# Editing a nanobody against a moth chemosensory protein

The target, a chemosensory protein from Arctia plantaginis: MKLLLLLSTLVTLAVTAPSKETEILRDFDIDALFSNDEQRQAIFDCLLDKSPCGDTQRIKDSVIKIIKNKCGECNPEEKQKYERLMKTFHDKYGAVYNELMKKI

The starting nanobody: QVQLQESGGGLVQAGGSLRLSCAASGTVYVFLIMGWYRQAPGKQREWVAGISYSGRTKYADFVKGRFTISRDNAKNTVFLQMNSLKPEDTAVYYCNRSLVFDDEDDGPWGKGTQVTVSS

Predicted complex (target, then binder):
Amino acid sequence: MKLLLLLSTLVTLAVTAPSKETEILRDFDIDALFSNDEQRQAIFDCLLDKSPCGDTQRIKDSVIKIIKNKCGECNPEEKQKYERLMKTFHDKYGAVYNELMKKI
Amino acid sequence: QVQLQESGGGLVQAGGSLRLSCAASGTVYVFLIMGWYRQAPGKQREWVAGISYSGRTKYADFVKGRFTISRDNAKNTVFLQMNSLKPEDTAVYYCNRSLVFDDEDDGPWGKGTQVTVSS
């Protein structure tokens, strides 16, 4: 009984404790990004090391960390946003998606 | 590189209104939050309000509905409508961009625009 309560408490805290990197999912405007062709391509080129990142470096390390741990530090709302983002990314930009997954 | 220029500050009587503008020259990435910050003499800079490209807004608690942030994406400009001004609102106001609302680590900072509220 005590061990089960401790595990339940620890799991609850881990699920609800946001990380600094996952905060971008809370505020990130995914629809705006995917509807702006020039800015989207610049981010893709940065992520794939095809061009210098410049201002997009600020987000690259966070995005890669989130993808590598499959949103493991996300709360439930962030996880839903992540899953929608990754599905859209895969469905619309499958070649870029596959190339990125090979690199990370 | 983006350059941000604040304007619209001035001297106003308590209870009055001002509208601040933040004009961007160059590209502001659409995933970034645009925000207003302020710094009074002898105090730390504090976040005031933020707005996403799609128009989601958040405000610091002290705003209490007196300020409204807005943006015109075609003009690459962000506004802060300040109503019911109090002497405590006297500060230099800055705009900046960030990854999230209320992010205090995103420099560099511009010159800002002075707001002075007399009693």

The target site combined hydrophobic residues (Ile24, Phe28, Ala32, Ile43, Ile59) with acidic ones (Glu23, Asp27, Asp29, Asp55), polar Gln39 and basic Arg58. The binder met it with all three binding loops, CDR1, CDR2 and CDR3. Numbering runs sequentially along each chain and follows no antibody scheme.

All structures and outcomes here were computed, not measured. Each design was compared with the working design, the best up to that point.

## Design 1: V30I and S54G

Binder Val30 rested against target Ala32 and Gln39, with a backbone hydrogen bond to the latter, while Ser54 hydrogen-bonded to target Asp29. Predicted binding stayed about the same, so neither edit was kept. Ile30 also reached target Asn36, but Gly54 lost the bonds to Asp29; gain and loss may have cancelled.

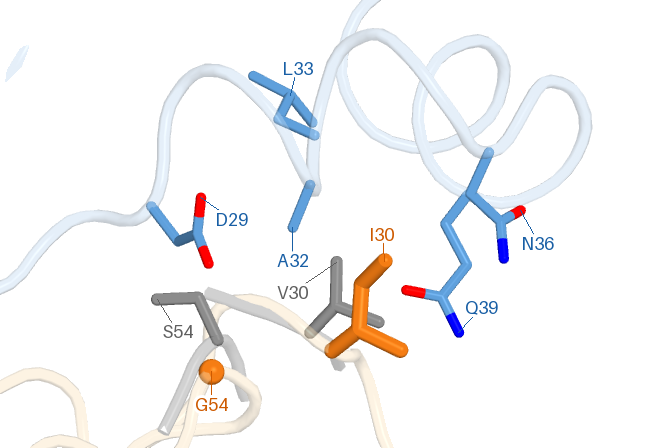
V30I and S54G near target Asp29, Asn36 and Gln39, with old side chains gray, new ones orange and target residues blue. Only one of the repeated predictions is pictured each time, with dashes for its possible hydrogen bonds; the text goes by what most predictions agree on, which may be fewer bonds.

## Design 2: V100H and F101R

In CDR3, Val100 touched target Glu23, and Phe101 lay against target Asp27, bonding to it through the backbone. The design was predicted to bind more weakly. His100 added contact with target Ile24, but Arg101 found no steady partner despite the nearby acids. A ring at 101 may help seat the backbone, although neither edit was tested alone.

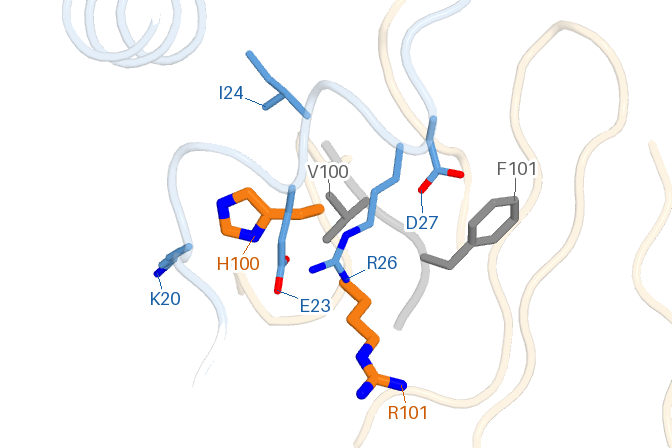
V100H and F101R near target Glu23, Ile24 and Asp27.

## Design 3: F31V and D103E

Binder Phe31 sat among target Phe28, Ile43 and Ile59, whereas Asp103 in CDR3 had no lasting contact. The pair was computed to be favorable and entered the working design. Val31 met target Phe28 and Leu33, Glu103 formed a salt bridge with target Arg58, and binder Tyr29 reached target Ile43. Valine may fit the hydrophobic patch more easily, and glutamate reaches farther than aspartate; either could explain the gain.

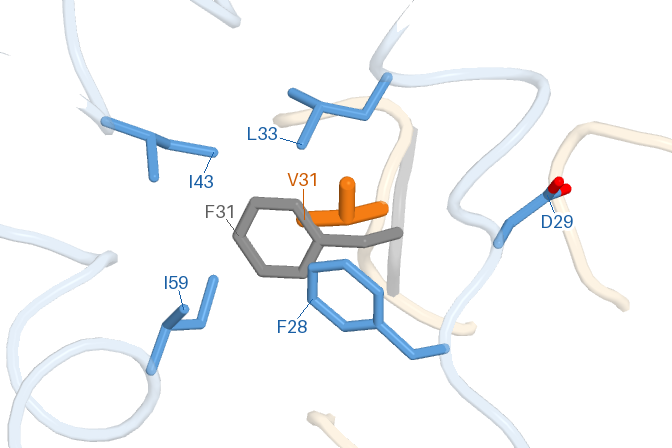
F31V among target Phe28, Leu33, Ile43 and Ile59.

## Design 4: Y29R and Y53H

Tyr29 in CDR1 spanned target Gln39, Ile43, Asp55 and Thr56, and Tyr53 in CDR2 covered target Ala32. This variant was expected to be a weaker binder. His53 still touched Ala32, but Arg29 only grazed Gln39, and the nanobody shifted, losing other CDR1 contacts. Either lost tyrosine could have been responsible.

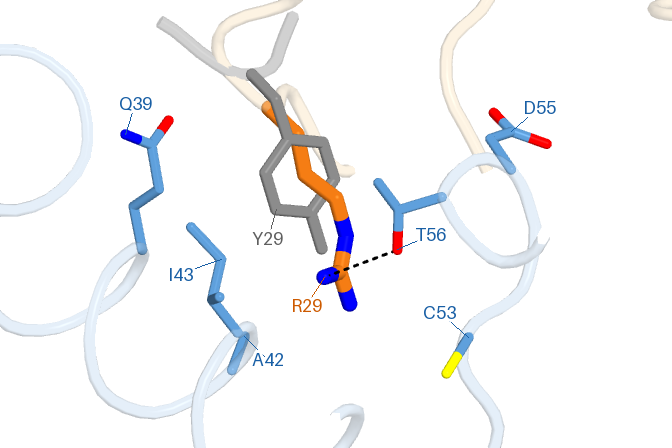
Y29R near target Gln39, Ile43, Asp55 and Thr56.

## Design 5: Y53N

Binder Tyr53, which leaned on target Ala32, was next changed alone. The edit was predicted to weaken binding greatly. Asn53 left Ala32 and merely brushed target Asp27 and Asp29. The binder moved, gaining CDR2 hydrogen bonds to Asp27 while shedding CDR1 contacts, which suggests that the large ring helped orient the whole nanobody.

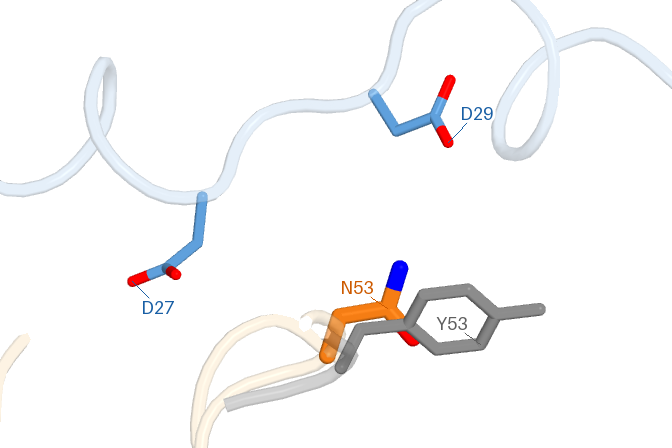
Y53N near target Asp27 and Asp29, with the old binder laid onto the new pose.

## Design 6: Y29T and V100R

Binder Tyr29 lay across target Gln39, Ile43, Asp55 and Thr56, while Val100 touched target Glu23, Ile24 and Asp27. Together the edits were computed to be neutral and were set aside. Thr29 hydrogen-bonded to Asp55 and Thr56, and Arg100 made a salt bridge with Glu23, but binder Lys58 lost its bridge to Asp27. The new polar contacts may only have repaid what was given up.

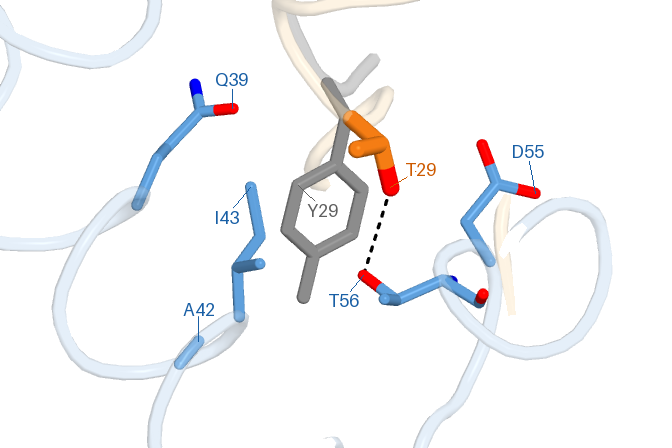
Y29T near target Ile43, Asp55 and Thr56.

## Design 7: V28I and V31P

In CDR1, the Val28 backbone hydrogen-bonded to target Gln39, and Val31 nestled against target Phe28 and Leu33. Much weaker binding was predicted. The nanobody shifted: Ile28 met target Ala42 instead, Pro31 kept only Leu33, and binder Tyr29 lost most of its packing. Proline restricts the backbone and may have distorted the loop, though V28I could share the blame.

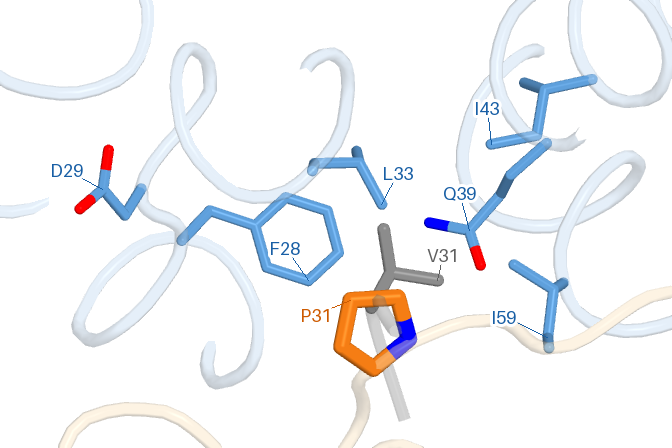
V31P near target Phe28, Leu33 and Gln39.

## Design 8: I33F and S54G

Binder Ile33 made only glancing contact with target Asp27, and Ser54 hydrogen-bonded to target Asp29. The combination was computed to be strongly unfavorable. In a displaced pose, Phe33 touched target Glu23, the Ser54 bonds were gone, and binder Arg56 approached the like-charged target Arg26. Since S54G had been tolerated in design 1, the bulky ring was the likelier cause.

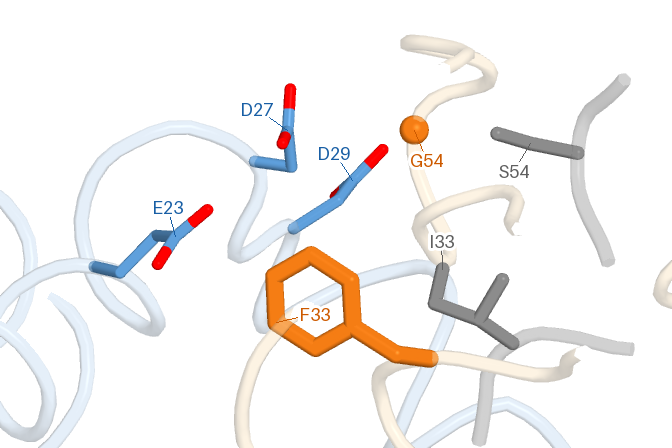
I33F and S54G near target Glu23, Asp27 and Asp29.

## Design 9: L32F

Leu32 in CDR1 scarcely reached target Ile59. With phenylalanine there, the nanobody was predicted to bind more tightly, and it became the working design. Phe32 itself only skimmed target Asp55, but binder Arg97 now pressed against Asp55 and binder Ile33 against target Asp27, while the Val28 backbone bond was lost. The benefit may have been indirect, with the ring repositioning its neighbors.

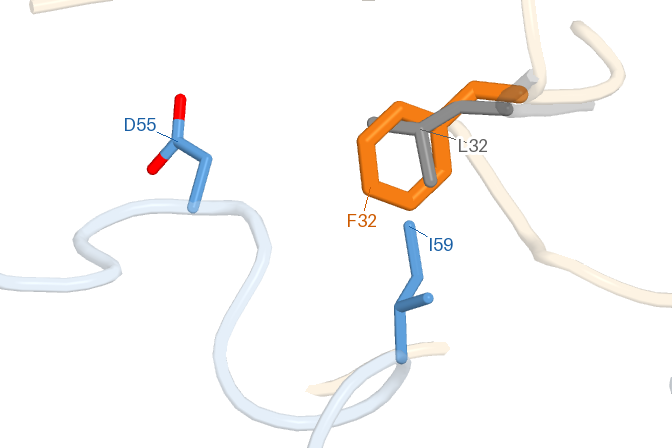
L32F near target Asp55 and Ile59.

## Design 10: D105E

Asp105 in CDR3 formed a salt bridge with target Arg58. Lengthening it left predicted binding essentially unchanged, and aspartate stayed. Glu105 made the same bridge, so reach was apparently not limiting here.

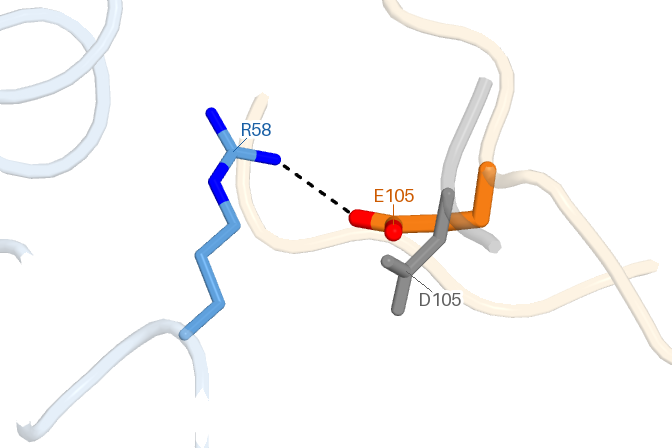
D105E beside target Arg58.

## Design 11: V31I

Binder Val31 contacted target Phe28 and Leu33. The isoleucine variant was expected to bind about equally well and was not adopted. Ile31 kept those partners and added target Ile59, suggesting that either branched aliphatic residue filled the patch adequately.

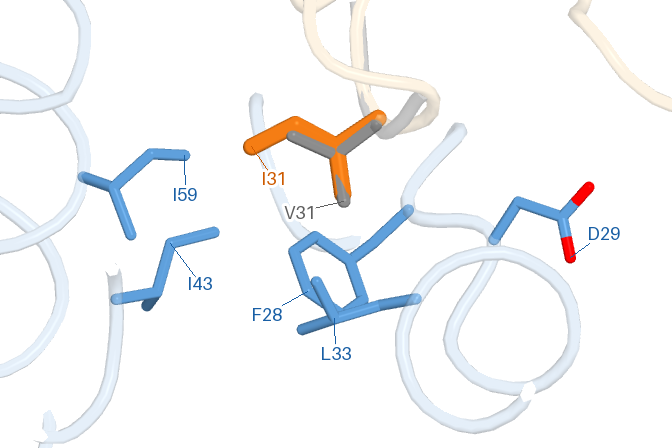
V31I among target Phe28, Leu33 and Ile59.

## Design 12: D102S and E104F

In CDR3, Asp102 lightly touched target Arg26, and Glu104 had no stable partner. The edits made no clear difference to computed binding and were dropped. Neither new residue engaged the target steadily, probably because both lay outside the main interface.

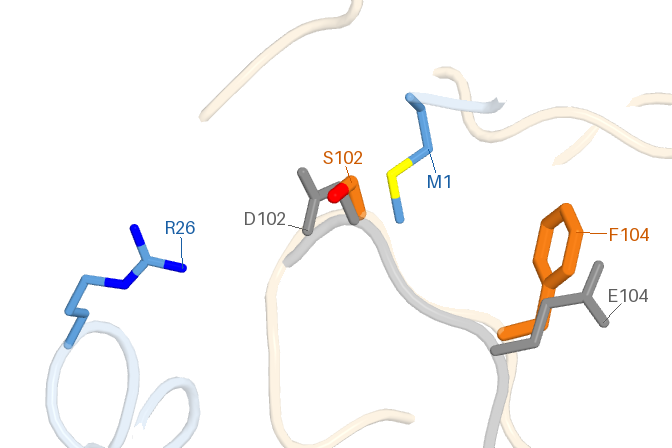
D102S and E104F with target Met1 and Arg26.

## Design 13: V28N

Binder Val28 by now only grazed target Gln39. The edit was computed to be neutral, leaving the working design as it was. Asn28 was similarly aloof, so its polar group presumably had little to act on.

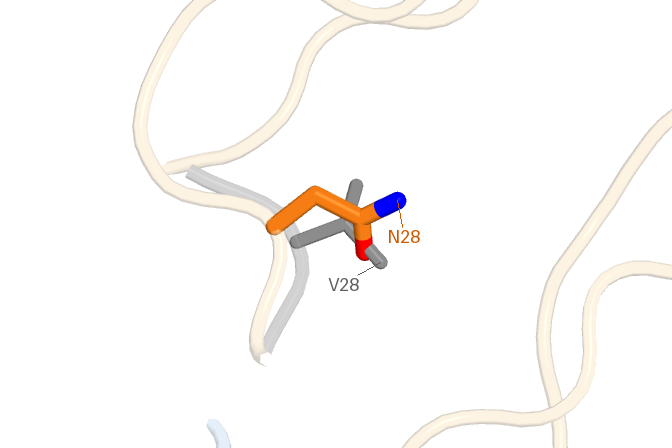
V28N, with no target residue close enough to be drawn.

## Design 14: S52I and F101Y

Ser52 in CDR2 brushed target Asp29, while binder Phe101 held target Asp27 through packing and a backbone hydrogen bond. Predicted affinity hardly moved, and the pair was not retained. Ile52 made only faint contacts, and Tyr101 reproduced those of phenylalanine, consistent with either ring serving.

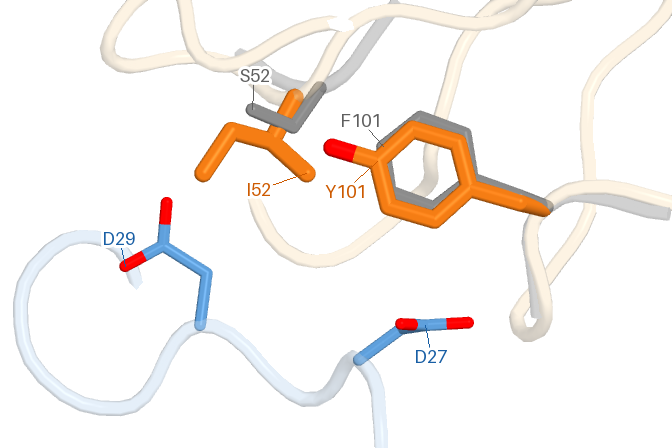
S52I and F101Y near target Asp27 and Asp29.

## Design 15: Y29T and F32R

Binder Tyr29 covered target Gln39, Ala42, Ile43, Asp55 and Thr56, and Phe32 sat at the fringe of Asp55. These edits were predicted to weaken binding. Arg32 gained a salt bridge and a hydrogen bond with Asp55, but Thr29 kept only faint contacts, and binder Arg97 no longer lay against Asp55. The charge pair apparently could not offset the loss of both rings.

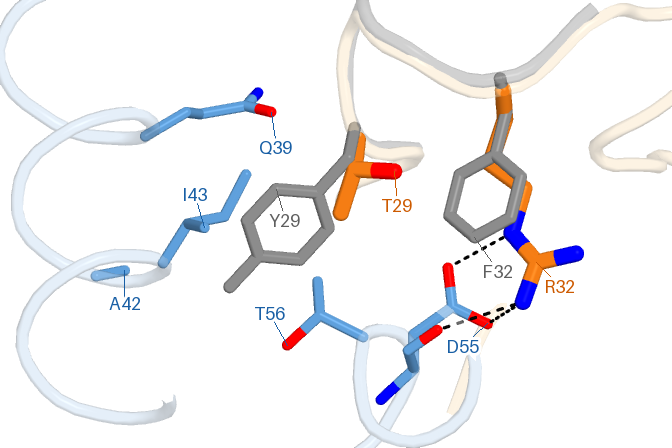
Y29T and F32R near target Gln39, Asp55 and Thr56.

## Design 16: Y29R and F101Y

Binder Tyr29 covered the same patch, from target Gln39 to Thr56, and Phe101 lay on target Asp27. The result was expected to be a stronger binder and became the working design. Arg29 ran along Asp55 and Thr56, forming a salt bridge with Asp55, while Tyr101 preserved the Asp27 contacts. Binder Val30, Val31 and Phe32 all gained packing.

The new bridge is a plausible cause, although Y29R was never isolated. It had not formed in design 4, where Y29R came with Y53H and before L32F, so the value of arginine probably depended on its surroundings.

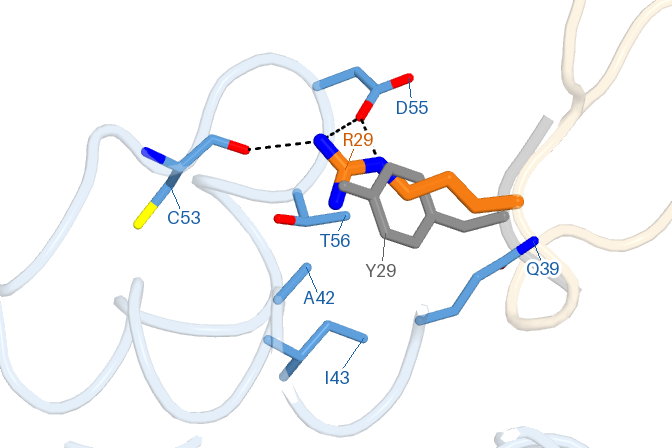
Y29R near target Gln39, Ile43, Asp55 and Thr56.

## Design 17: I33Y

Ile33 in CDR1 was just within reach of target Asp27. The tyrosine variant was predicted to bind far more weakly. Tyr33 settled against Asp27, and binder Val31 lost contact with target Ile43. These changes do not explain so large a penalty, but together with design 8 the result suggests there was little room for a ring.

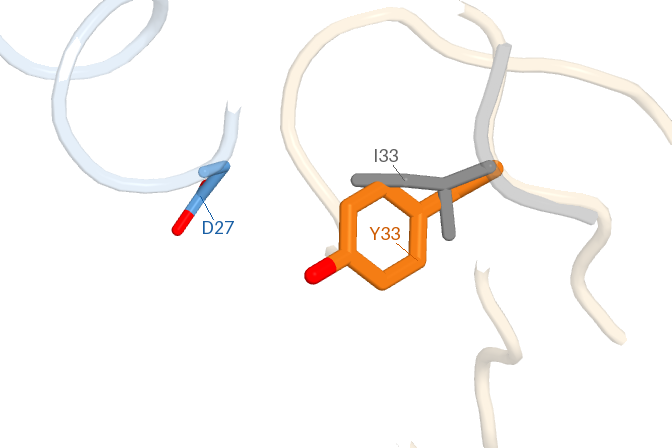
I33Y beside target Asp27.

## Design 18: V30P

Binder Val30 touched target Ala32, Asn36 and Gln39, and its backbone hydrogen-bonded to Gln39. Proline was computed to be unfavorable. Pro30 retained only packing against Gln39, which now bonded to the backbone of binder Val31. Proline has no backbone NH to donate, and this, with the lost packing, probably accounts for the cost.

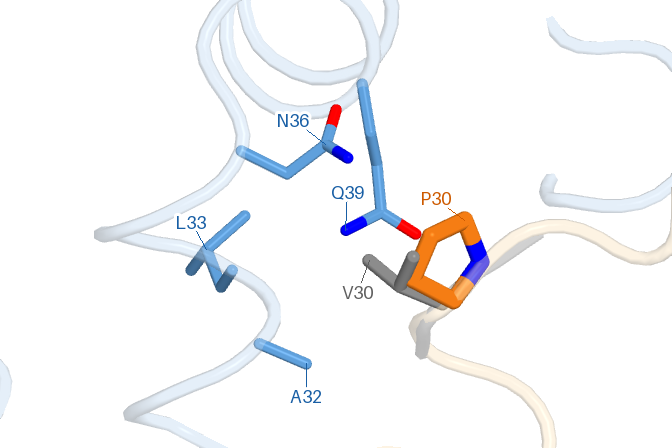
V30P near target Ala32, Asn36 and Gln39.

## The final design and what the target favors

Design 16 was the best overall. It carried Y29R, F31V, L32F, F101Y and D103E, and was predicted to bind far more tightly than the starting nanobody, with a confidently modelled interface.

Its sequence: QVQLQESGGGLVQAGGSLRLSCAASGTVRVVFIMGWYRQAPGKQREWVAGISYSGRTKYADFVKGRFTISRDNAKNTVFLQMNSLKPEDTAVYYCNRSLVYDEEDDGPWGKGTQVTVSS

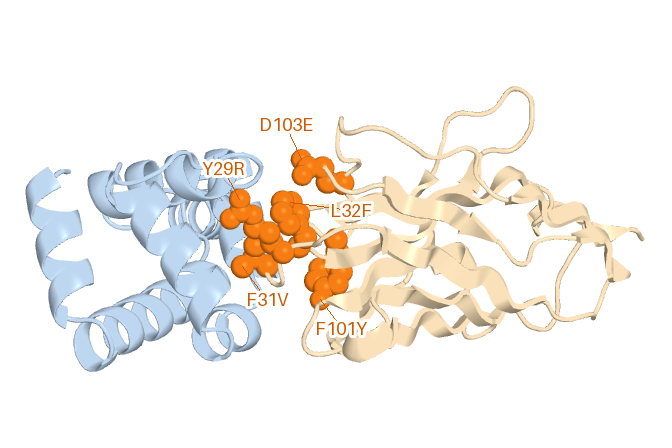
The final complex, with the target pale blue, the binder pale orange and side chains that differ from the start as orange spheres.

The predictions favor branched aliphatic residues at binder positions 30 and 31, the first beside target Ala32 and Gln39, the second on the patch of Phe28, Leu33, Ile43 and Ile59. Around target Asp55, they favor binder Arg29 and Arg97 accompanied by a ring at 32. In CDR2, Tyr53 appears to anchor the pose at target Ala32, while Ser52 and Ser54 hydrogen-bond to target Asp29. In CDR3, the favored arrangement has Leu99 and Val100 against target Ile24, an aromatic residue at 101 on target Asp27, and acidic Glu103 paired with target Lys20 and Arg58.

The predictions argue against proline at binder positions 30 or 31, aromatic bulk at 33, and giving up the rings at 53 or 101. They also caution against adding charge merely because the site has acidic residues: a new salt bridge accompanied a predicted gain only when the neighboring packing largely held.